# Reading a Nanobody Interface on a Streptomyces Cyclase

## The target and its site

The target is a putative polyketide cyclase from Streptomyces, and the chain shown may be one domain of it. Enzymes of this kind help fold polyketide chains into rings.

Target sequence: MYQNLIVARMDPAEADSVAKIFAESDASDLPHRIGVSRRTLWRFHDLYFHLVEGEEDITPNLYRARSHPLYEDIHVKLARHIRPYDPAWSEPKDAMASPFYTWENRR

The binder is a nanobody, a single antibody domain that reaches its target mainly through three loops, CDR1, CDR2 and CDR3.

Starting binder sequence: QVQLVESGGALVQPGGSLRLSCAASGFTSGGYVMRWYRQAPGKEREWVAGMSIALGAKSYEDSVKGRFTISRDDARNTVYLQMNSLKPEDTAVYYCNVKTEGDYWGQGTQVTVSS

Modelled complex:
Amino acid sequence: MYQNLIVARMDPAEADSVAKIFAESDASDLPHRIGVSRRTLWRFHDLYFHLVEGEEDITPNLYRARSHPLYEDIHVKLARHIRPYDPAWSEPKDAMASPFYTWENRR
Amino acid sequence: QVQLVESGGALVQPGGSLRLSCAASGFTSGGYVMRWYRQAPGKEREWVAGMSIALGAKSYEDSVKGRFTISRDDARNTVYLQMNSLKPEDTAVYYCNVKTEGDYWGQGTQVTVSS
Repeated sequence: MYQNLIVARMDPAEADSVAKIFAESDASDLPHRIGVSRRTLWRFHDLYFHLVEGEEDITPNLYRARSHPLYEDIHVKLARHIRPYDPAWSEPKDAMASPFYTWENRR
Repeated sequence: QVQLVESGGALVQPGGSLRLSCAASGFTSGGYVMRWYRQAPGKEREWVAGMSIALGAKSYEDSVKGRFTISRDDARNTVYLQMNSLKPEDTAVYYCNVKTEGDYWGQGTQVTVSS
């Protein structure tokens, strides 16, 4: 399972609206086009965390999907609620956290 | 273990209506999404509509908006596709799909719209 963690800003009171926007989009073909298997959204104060999981790194398909009407639709809707963490943001990779430690129980 | 069974496909005249069913079993989670796809002969499979089971959110491909309605029977774990104002262009095999950690498809049900 490959993971991408997206970090941004959101008023925590808007979480239900954001969940509804994603639920509508996740009912479409967009998750198939990008290769998403699981999506989890987290809020903490004014921070928004978005974990995307897939069988492969979703980044190439995400970039290809940026020109698709389904992507544009959710992008426009989310822009009312989610703001970049870094004002220098210009593309999806700019919001992706870098992993720097991983541990798994050997059991 | 996940099983999806479509039903309700038939031959109908243009302007007619049909209701398709997708019965799902074998899930351990209630947070899945059911999607309808269709495939006409010689064409790629295309997405038609989908529904989030937990939240009830719905989405439709543009060419079917206003004609097709997706709905759910909570008691039966079944999702329906009501197809109204059918056109010859709607002729296809209709499949339901669930993608979780695996990608599950039903066997398909044939819809034919012809005079």

Residues are numbered sequentially along each chain, not by an antibody scheme. The structures are predicted, and each effect on binding is a computational call, based on how a structure prediction model scored the interface; nothing here is measured.

The site is mostly helical. Target residues Ala23, Glu24, Asp26, Ala27, Asp29, Pro31, His32 and Leu70 lie in helices, and Ser28 lies in a loop. It therefore offers small alanines, several acids and a histidine.

In the starting model, binder Leu55, Ala57 and Ser59 of CDR2 cover the stretch from Ala23 to Ser28, and Val33 of CDR1 packs against Ala27. Arg35 of CDR1 hydrogen-bonds through its side chain to the backbone of Asp26 and Ser28 and packs against His32. The framework residues Tyr37 and Trp47 reach Asp29, with Trp47 also touching Ser28 and Leu70. Asn97 and Lys99 of CDR3 meet His32.

## CDR2 against the alanines

The first candidate carries G50V, in CDR2. Modeling suggests that, upon G50V, the binder loses much of its affinity for the target, so the starting design remains the current lead. Gly50 makes only a slight contact with target Ala27, and with Val50 the model no longer settles on a reliable placement. Glycine has no side chain, so the likely problem is a lack of room for one.

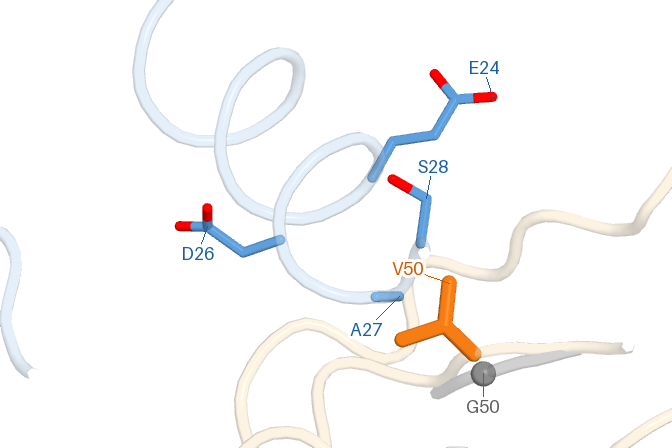
G50V laid onto the earlier pose, with the old side chain in gray, the new one in orange and target residues Glu24, Asp26, Ala27 and Ser28 in blue. Here and below, any dashes link polar atoms that lie close in one sampled model; some don't hold up in repeat predictions, and the text doesn't count them.

The next candidate makes the replacement A57F, also in CDR2. Our calculations indicate that A57F disfavors complex formation with the target, and the lead is unchanged. Ala57 packs against target Ala23 and Glu24; for Phe57 the model offers no trustworthy contacts. Phenylalanine is far larger than alanine, and the closely packed surface probably cannot absorb the difference.

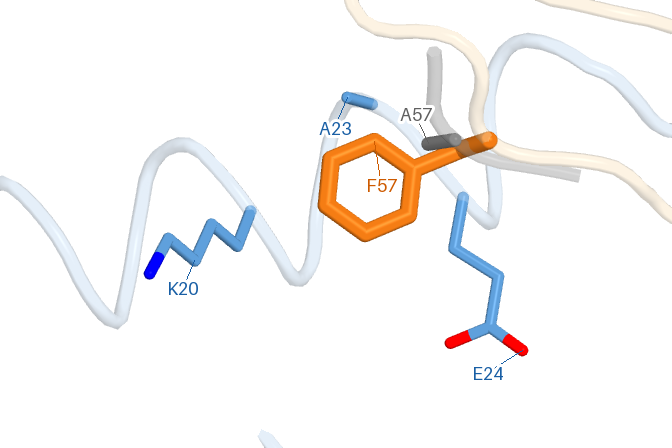
A57F beside target residues Lys20, Ala23 and Glu24.

A double candidate follows, G50Q + S52A. Once the pair is made, the interaction with the target is predicted to be severely undermined, and the lead stays. Gly50 and Ser52 each make only light contact in the lead, Gly50 with target Ala27 and Ser52 with Ala23 and Ala27. The modeled complex is now too uncertain to read. The long glutamine side chain may be what does not fit, but the pair alone cannot show which replacement is responsible.

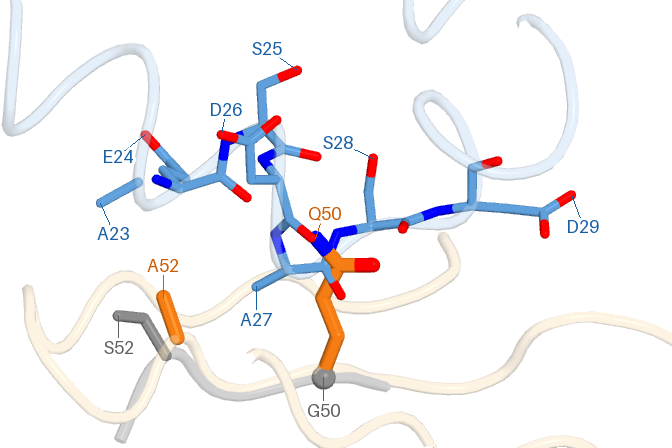
G50Q + S52A laid onto the earlier pose, near target residues Ala23, Glu24, Ser25, Asp26, Ala27, Ser28 and Asp29.

## CDR3 and the arginine around His32

Attention moves to CDR3 with N97Y + K99T. What this pair produces, where the target is concerned, is predicted to be essentially unaltered binding, and the lead is kept. Asn97 gives up its hydrogen bond to target His32, and Tyr97 merely brushes that residue. Lys99 packs against His32, whereas Thr99 holds no lasting contact. Arg35 meanwhile gains packing against target Ser28, which perhaps makes up for the losses.

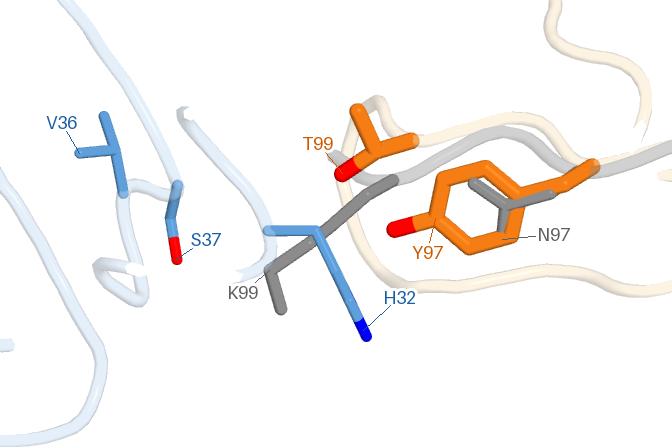
N97Y + K99T near target residues His32, Val36 and Ser37.

The next candidate combines R35E in CDR1 with D103Y in CDR3. With both installed, the binder is expected to prove an inferior one, and the lead does not change. Arg35 supplies the hydrogen bonds to the backbone of target Asp26 and Ser28 and the packing on His32, while Asp103 only grazes His32. None of these contacts can be traced with confidence in the new model. A negative glutamate facing the target's acids is a plausible cause, although D103Y may contribute.

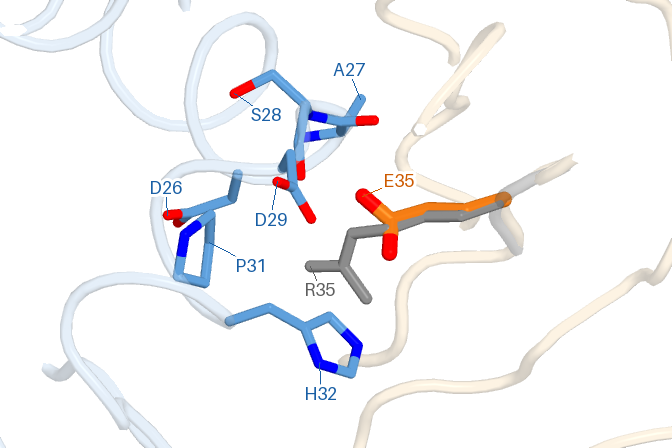
R35E, from the R35E + D103Y candidate, laid onto the earlier pose near target residues Asp26, Ala27, Ser28, Asp29, Pro31 and His32.

## Fine changes along CDR2

S59T is a small replacement in CDR2, adding one methyl group. If it is made, binding to the target is likely to be poorer, so the lead holds. Ser59 packs against target Ala27 and Ser28, but the placement of Thr59 is too doubtful to interpret. Since the two residues share a hydroxyl, the added bulk is the likelier culprit.

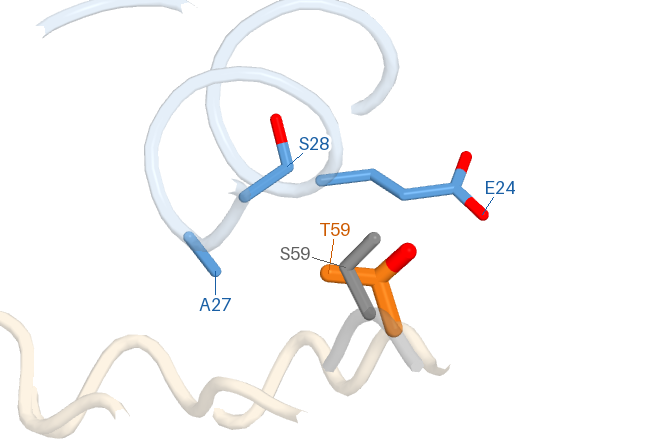
S59T beside target residues Glu24, Ala27 and Ser28.

The candidate S52A + E101D pairs CDR2 with CDR3. Modeling suggests that, upon these replacements, the binder roughly retains its affinity for the target, and the lead stays as it was. Ala52 packs against target Ala23, where Ser52 had touched Ala23 and Ala27 only lightly. Glu101 had a faint contact with the target's Glu55, and Asp101 has no steady one. Both starting contacts are slight, which may be why little changes. S52A also appears here without evident harm, so it is a less likely cause of the failure seen with G50Q.

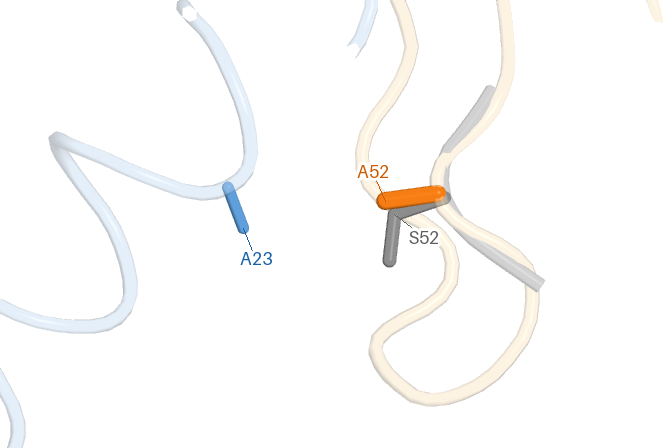
S52A, from the S52A + E101D candidate, beside target residue Ala23.

Two CDR2 positions change together in S52N + L55Y. Our calculations indicate that the pair favors complex formation with the target, and this candidate becomes the current lead. Asn52 packs against target Ala23, which Ser52 had barely reached, and Tyr55 keeps the packing on Ala23 that Leu55 had. The larger polar asparagine and the aromatic tyrosine may both suit this helix surface, but no candidate separates their shares.

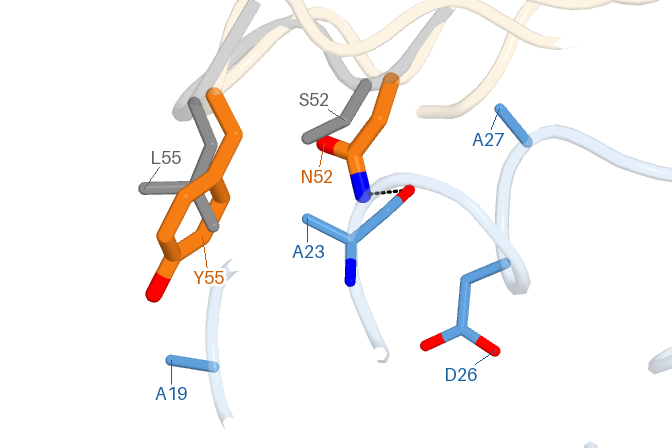
S52N + L55Y near target residues Ala19, Ala23, Asp26 and Ala27.

## From CDR3 back to Arg35

On the new lead, D103M changes a CDR3 residue. Once it is made, the interaction with the target is predicted to be preserved, about as in the running best, which is retained. Asp103 barely meets target His32, and Met103 does the same. With so little contact on either side of the replacement, a small effect is unsurprising.

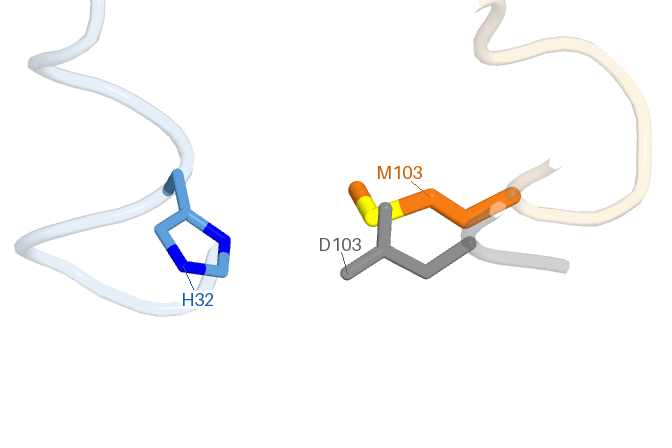
D103M beside target residue His32.

R35I then tests the CDR1 arginine by itself. What R35I produces, where the target is concerned, is predicted to be weaker binding, and the lead remains. Arg35 hydrogen-bonds to the backbone of target Asp26 and Ser28 and also to His32, against which it packs. Ile35 only skims Asp26, Ala27 and Ser28. Tyr37 also loses its packing on target Asp29, while the Trp47 side chain gains a hydrogen bond to the backbone of Ala27. Isoleucine's side chain is uncharged and cannot hydrogen-bond, so it presumably cannot replace what arginine provides.

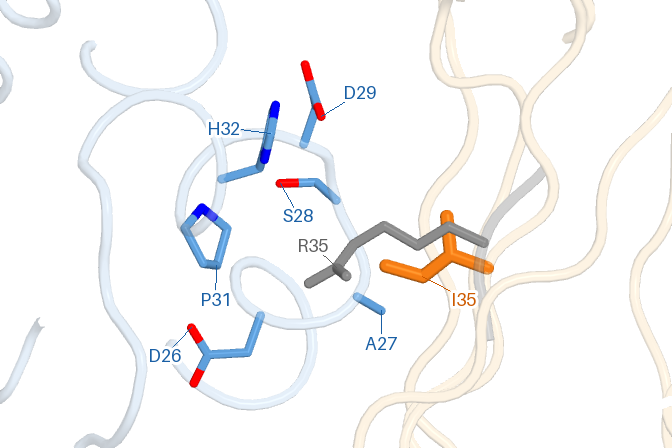
R35I near target residues Asp26, Ala27, Ser28, Asp29, Pro31 and His32.

## The CDR2 glycine and alanine on the new lead

G50A is the smallest side chain that can be added at this glycine. With it installed, the binder is expected to prove a much inferior one, and the lead is not replaced. Gly50 lightly touches target Ala27, and the model with Ala50 gives no dependable interface. If even a methyl group is too much, the space at this position is probably very tight.

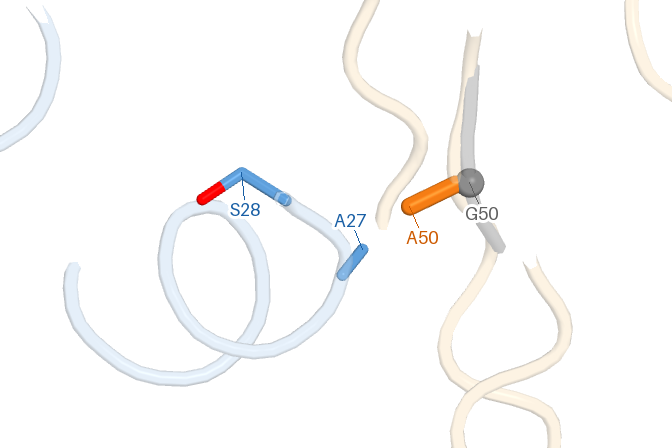
G50A laid onto the earlier pose, near target residues Ala27 and Ser28.

A57F returns, now alongside Asn52 and Tyr55. If it is made, binding to the target is likely to be far poorer, and the lead stands. Ala57 again packs against target Ala23 and Glu24, and Phe57 again has no reliable placement. The changed surroundings do not make room for the large ring, it seems.

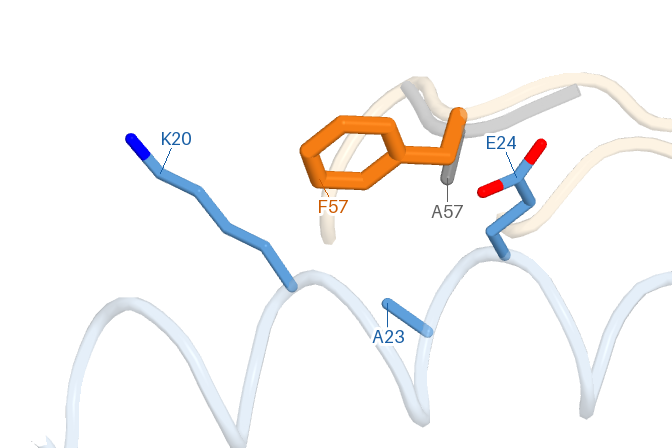
A57F on the newer lead, beside target residues Lys20, Ala23 and Glu24.

G50L places a larger greasy side chain at the same glycine. Modeling suggests that, upon G50L, the binder loses much of its affinity for the target, leaving the lead in place. The light touch of Gly50 on target Ala27 gives way to a model without a credible arrangement. Leucine's bulk is the simplest explanation.

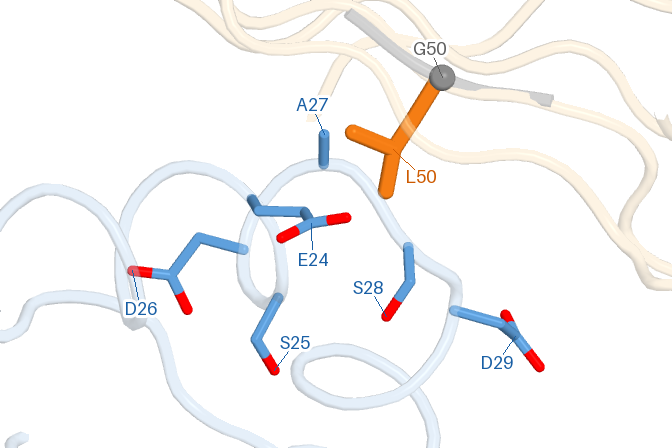
G50L laid onto the earlier pose, near target residues Glu24, Ser25, Asp26, Ala27, Ser28 and Asp29.

## Charge beside His32

K99D reverses the charge at a CDR3 position. Our calculations indicate that K99D favors complex formation with the target, and it becomes the current lead. Lys99 packs against target His32, while Asp99 itself only grazes it. The new contacts lie elsewhere: Asp103 now hydrogen-bonds to His32 and packs against it, and Tyr55 packs against target Lys20. Histidine can carry a positive charge, so a nearby acid plausibly suits it better than lysine does.

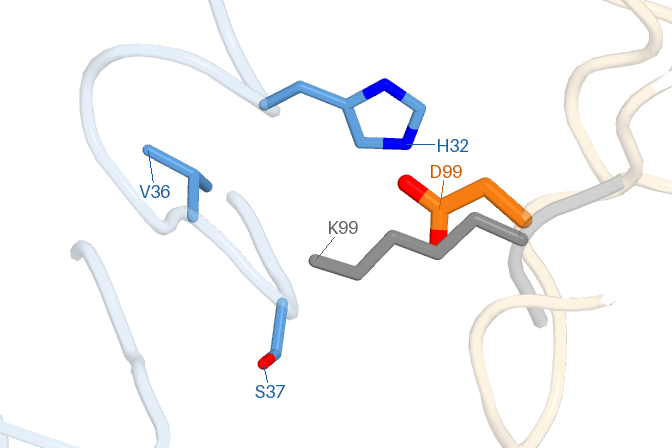
K99D near target residues His32, Val36 and Ser37.

V33H + N52M changes CDR1 and CDR2 at once. Once the pair is made, the interaction with the target is predicted to be severely undermined, and the lead is kept. Val33 packs against target Asp26 and Ala27; His33 keeps only Asp26, adding a side-chain hydrogen bond to its backbone. Asn52 hydrogen-bonds through its side chain to the backbone of Ala23, and Met52 retains only packing there. Tyr55 also loses Lys20, and Asp103 its packing on His32. Methionine's nonpolar side chain cannot replace the asparagine bond, but the two replacements cannot be judged separately.

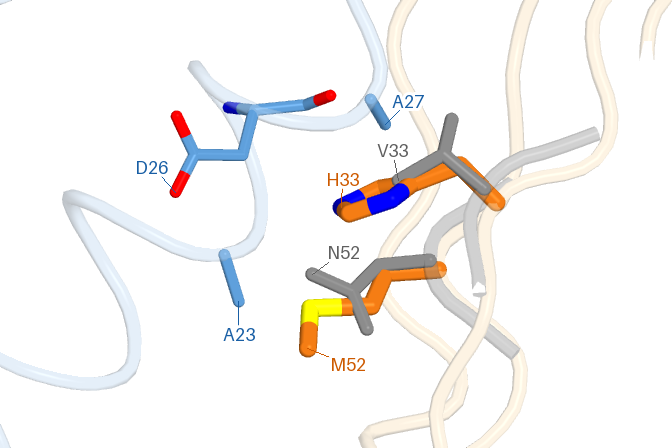
V33H + N52M near target residues Ala23, Asp26 and Ala27.

D103S removes an acid from CDR3. What it produces, where the target is concerned, is predicted to be tighter binding, and this candidate becomes the current lead. Asp103 gives up its hydrogen bond and packing on target His32, and Ser103 barely meets that residue. Asp99 takes over both contacts, while Tyr55 loses its packing on Lys20. One acid may serve the histidine better than two that repel each other.

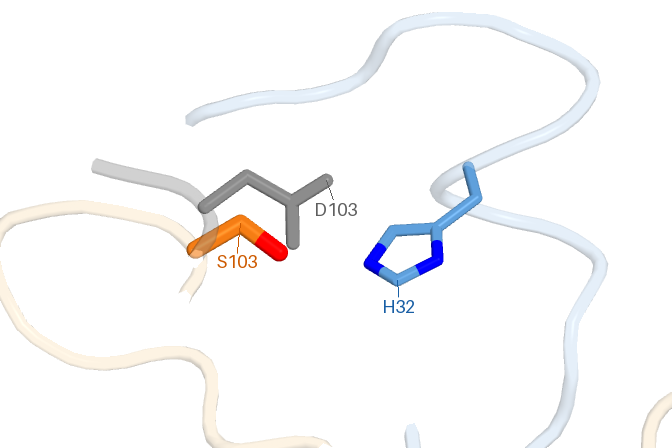
D103S beside target residue His32.

## CDR1 and the glycine once more

V33I lengthens a greasy CDR1 side chain by one carbon. With it installed, the binder is expected to prove a roughly equivalent one, and the lead is retained. Val33 packs against target Ala27, whereas Ile33 packs against neighboring Asp26. The two side chains are similar in character, which fits the small effect.

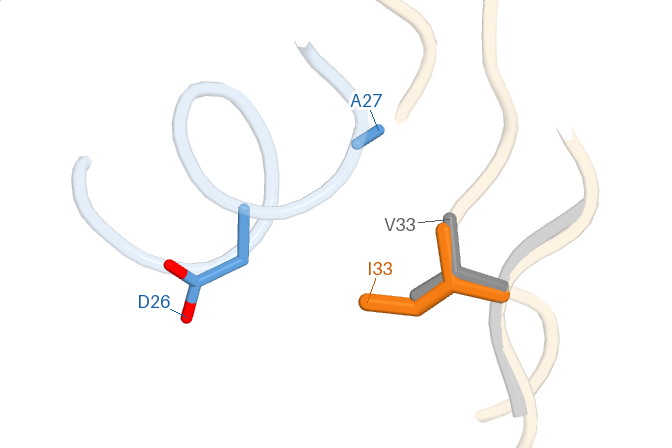
V33I beside target residues Asp26 and Ala27.

G50P puts a rigid ring at the CDR2 glycine. If it is made, binding to the target is likely to be far poorer, so the lead does not move. Gly50's faint contact with target Ala27 is replaced by a model too unsure to interpret. Proline adds bulk here, as the other replacements do, and that is probably enough to spoil the fit.

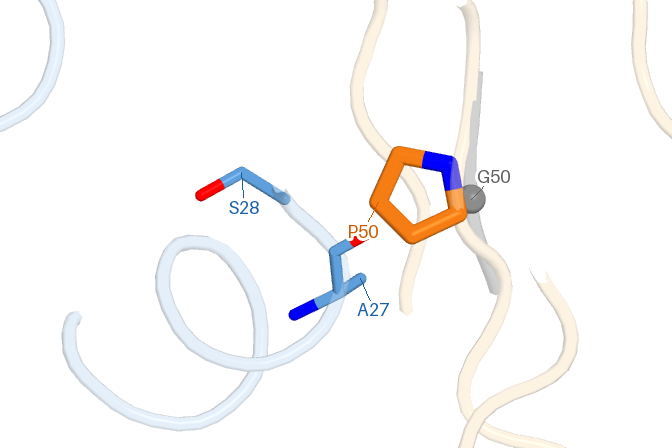
G50P laid onto the earlier pose, near target residues Ala27 and Ser28.

G50F brings a large aromatic ring to the same position. Modeling suggests that, upon G50F, the binder loses much of its affinity for the target, and the lead stays. Gly50 touches target Ala27 only slightly, and Phe50 yields no dependable pose. Aromatic character appears to offer no remedy for the shortage of space.

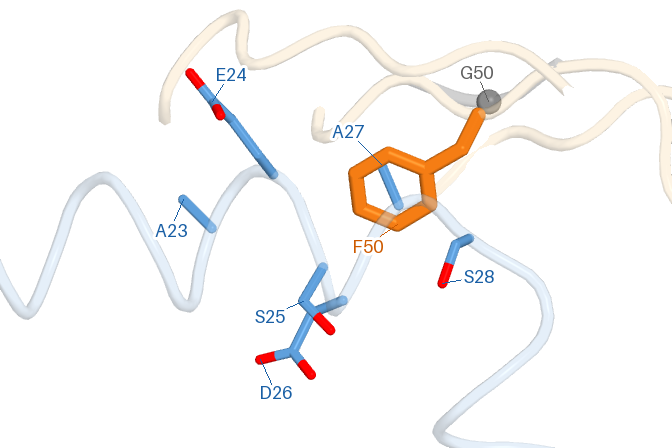
G50F laid onto the earlier pose, near target residues Ala23, Glu24, Ser25, Asp26, Ala27 and Ser28.

The best design overall is therefore the D103S candidate, which carries S52N + L55Y + K99D + D103S relative to the start. It is predicted to bind far better than the starting design, with a confidently modeled interface.

Final binder sequence: QVQLVESGGALVQPGGSLRLSCAASGFTSGGYVMRWYRQAPGKEREWVAGMNIAYGAKSYEDSVKGRFTISRDDARNTVYLQMNSLKPEDTAVYYCNVDTEGSYWGQGTQVTVSS

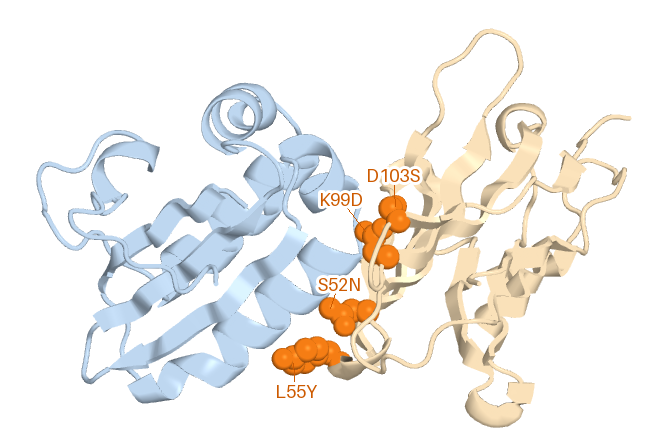
The whole final complex, with the target in pale blue, the binder in pale orange and the side chains that differ from the start as orange spheres.

## What this target wants from a binder

The predictions favor a CDR2 that lies close to the helix around target Ala23 and Ala27. Position 50 should stay glycine: every side chain tried there, from methyl to aromatic ring, is predicted to be very costly, though glutamine was tried only alongside S52A. Position 57 favors small alanine over phenylalanine, and position 59 favors serine over even the slightly larger threonine. Asparagine at 52 and tyrosine at 55 are favored as a pair, with their separate shares unknown.

In CDR1, arginine at 35 is favored for its hydrogen bonds to the backbone of target Asp26 and Ser28 and its contact with His32. Isoleucine is predicted to be worse, as is glutamate, though the latter was tried only with D103Y. Position 33 accepts valine or isoleucine about equally; histidine appeared only in a poor pair, so its own effect is open.

Near target His32, the predictions favor an acid at position 99 with serine at 103. That preference depends on context, since methionine at 103 made little difference while Lys99 was still present. Tyr37 and Trp47 hold contacts around target Asp29 throughout the final model, but neither was varied, so keeping them is a cautious choice rather than a tested lesson.

The main things to avoid are added bulk at positions 50, 57 and 59 and the loss of the arginine at 35.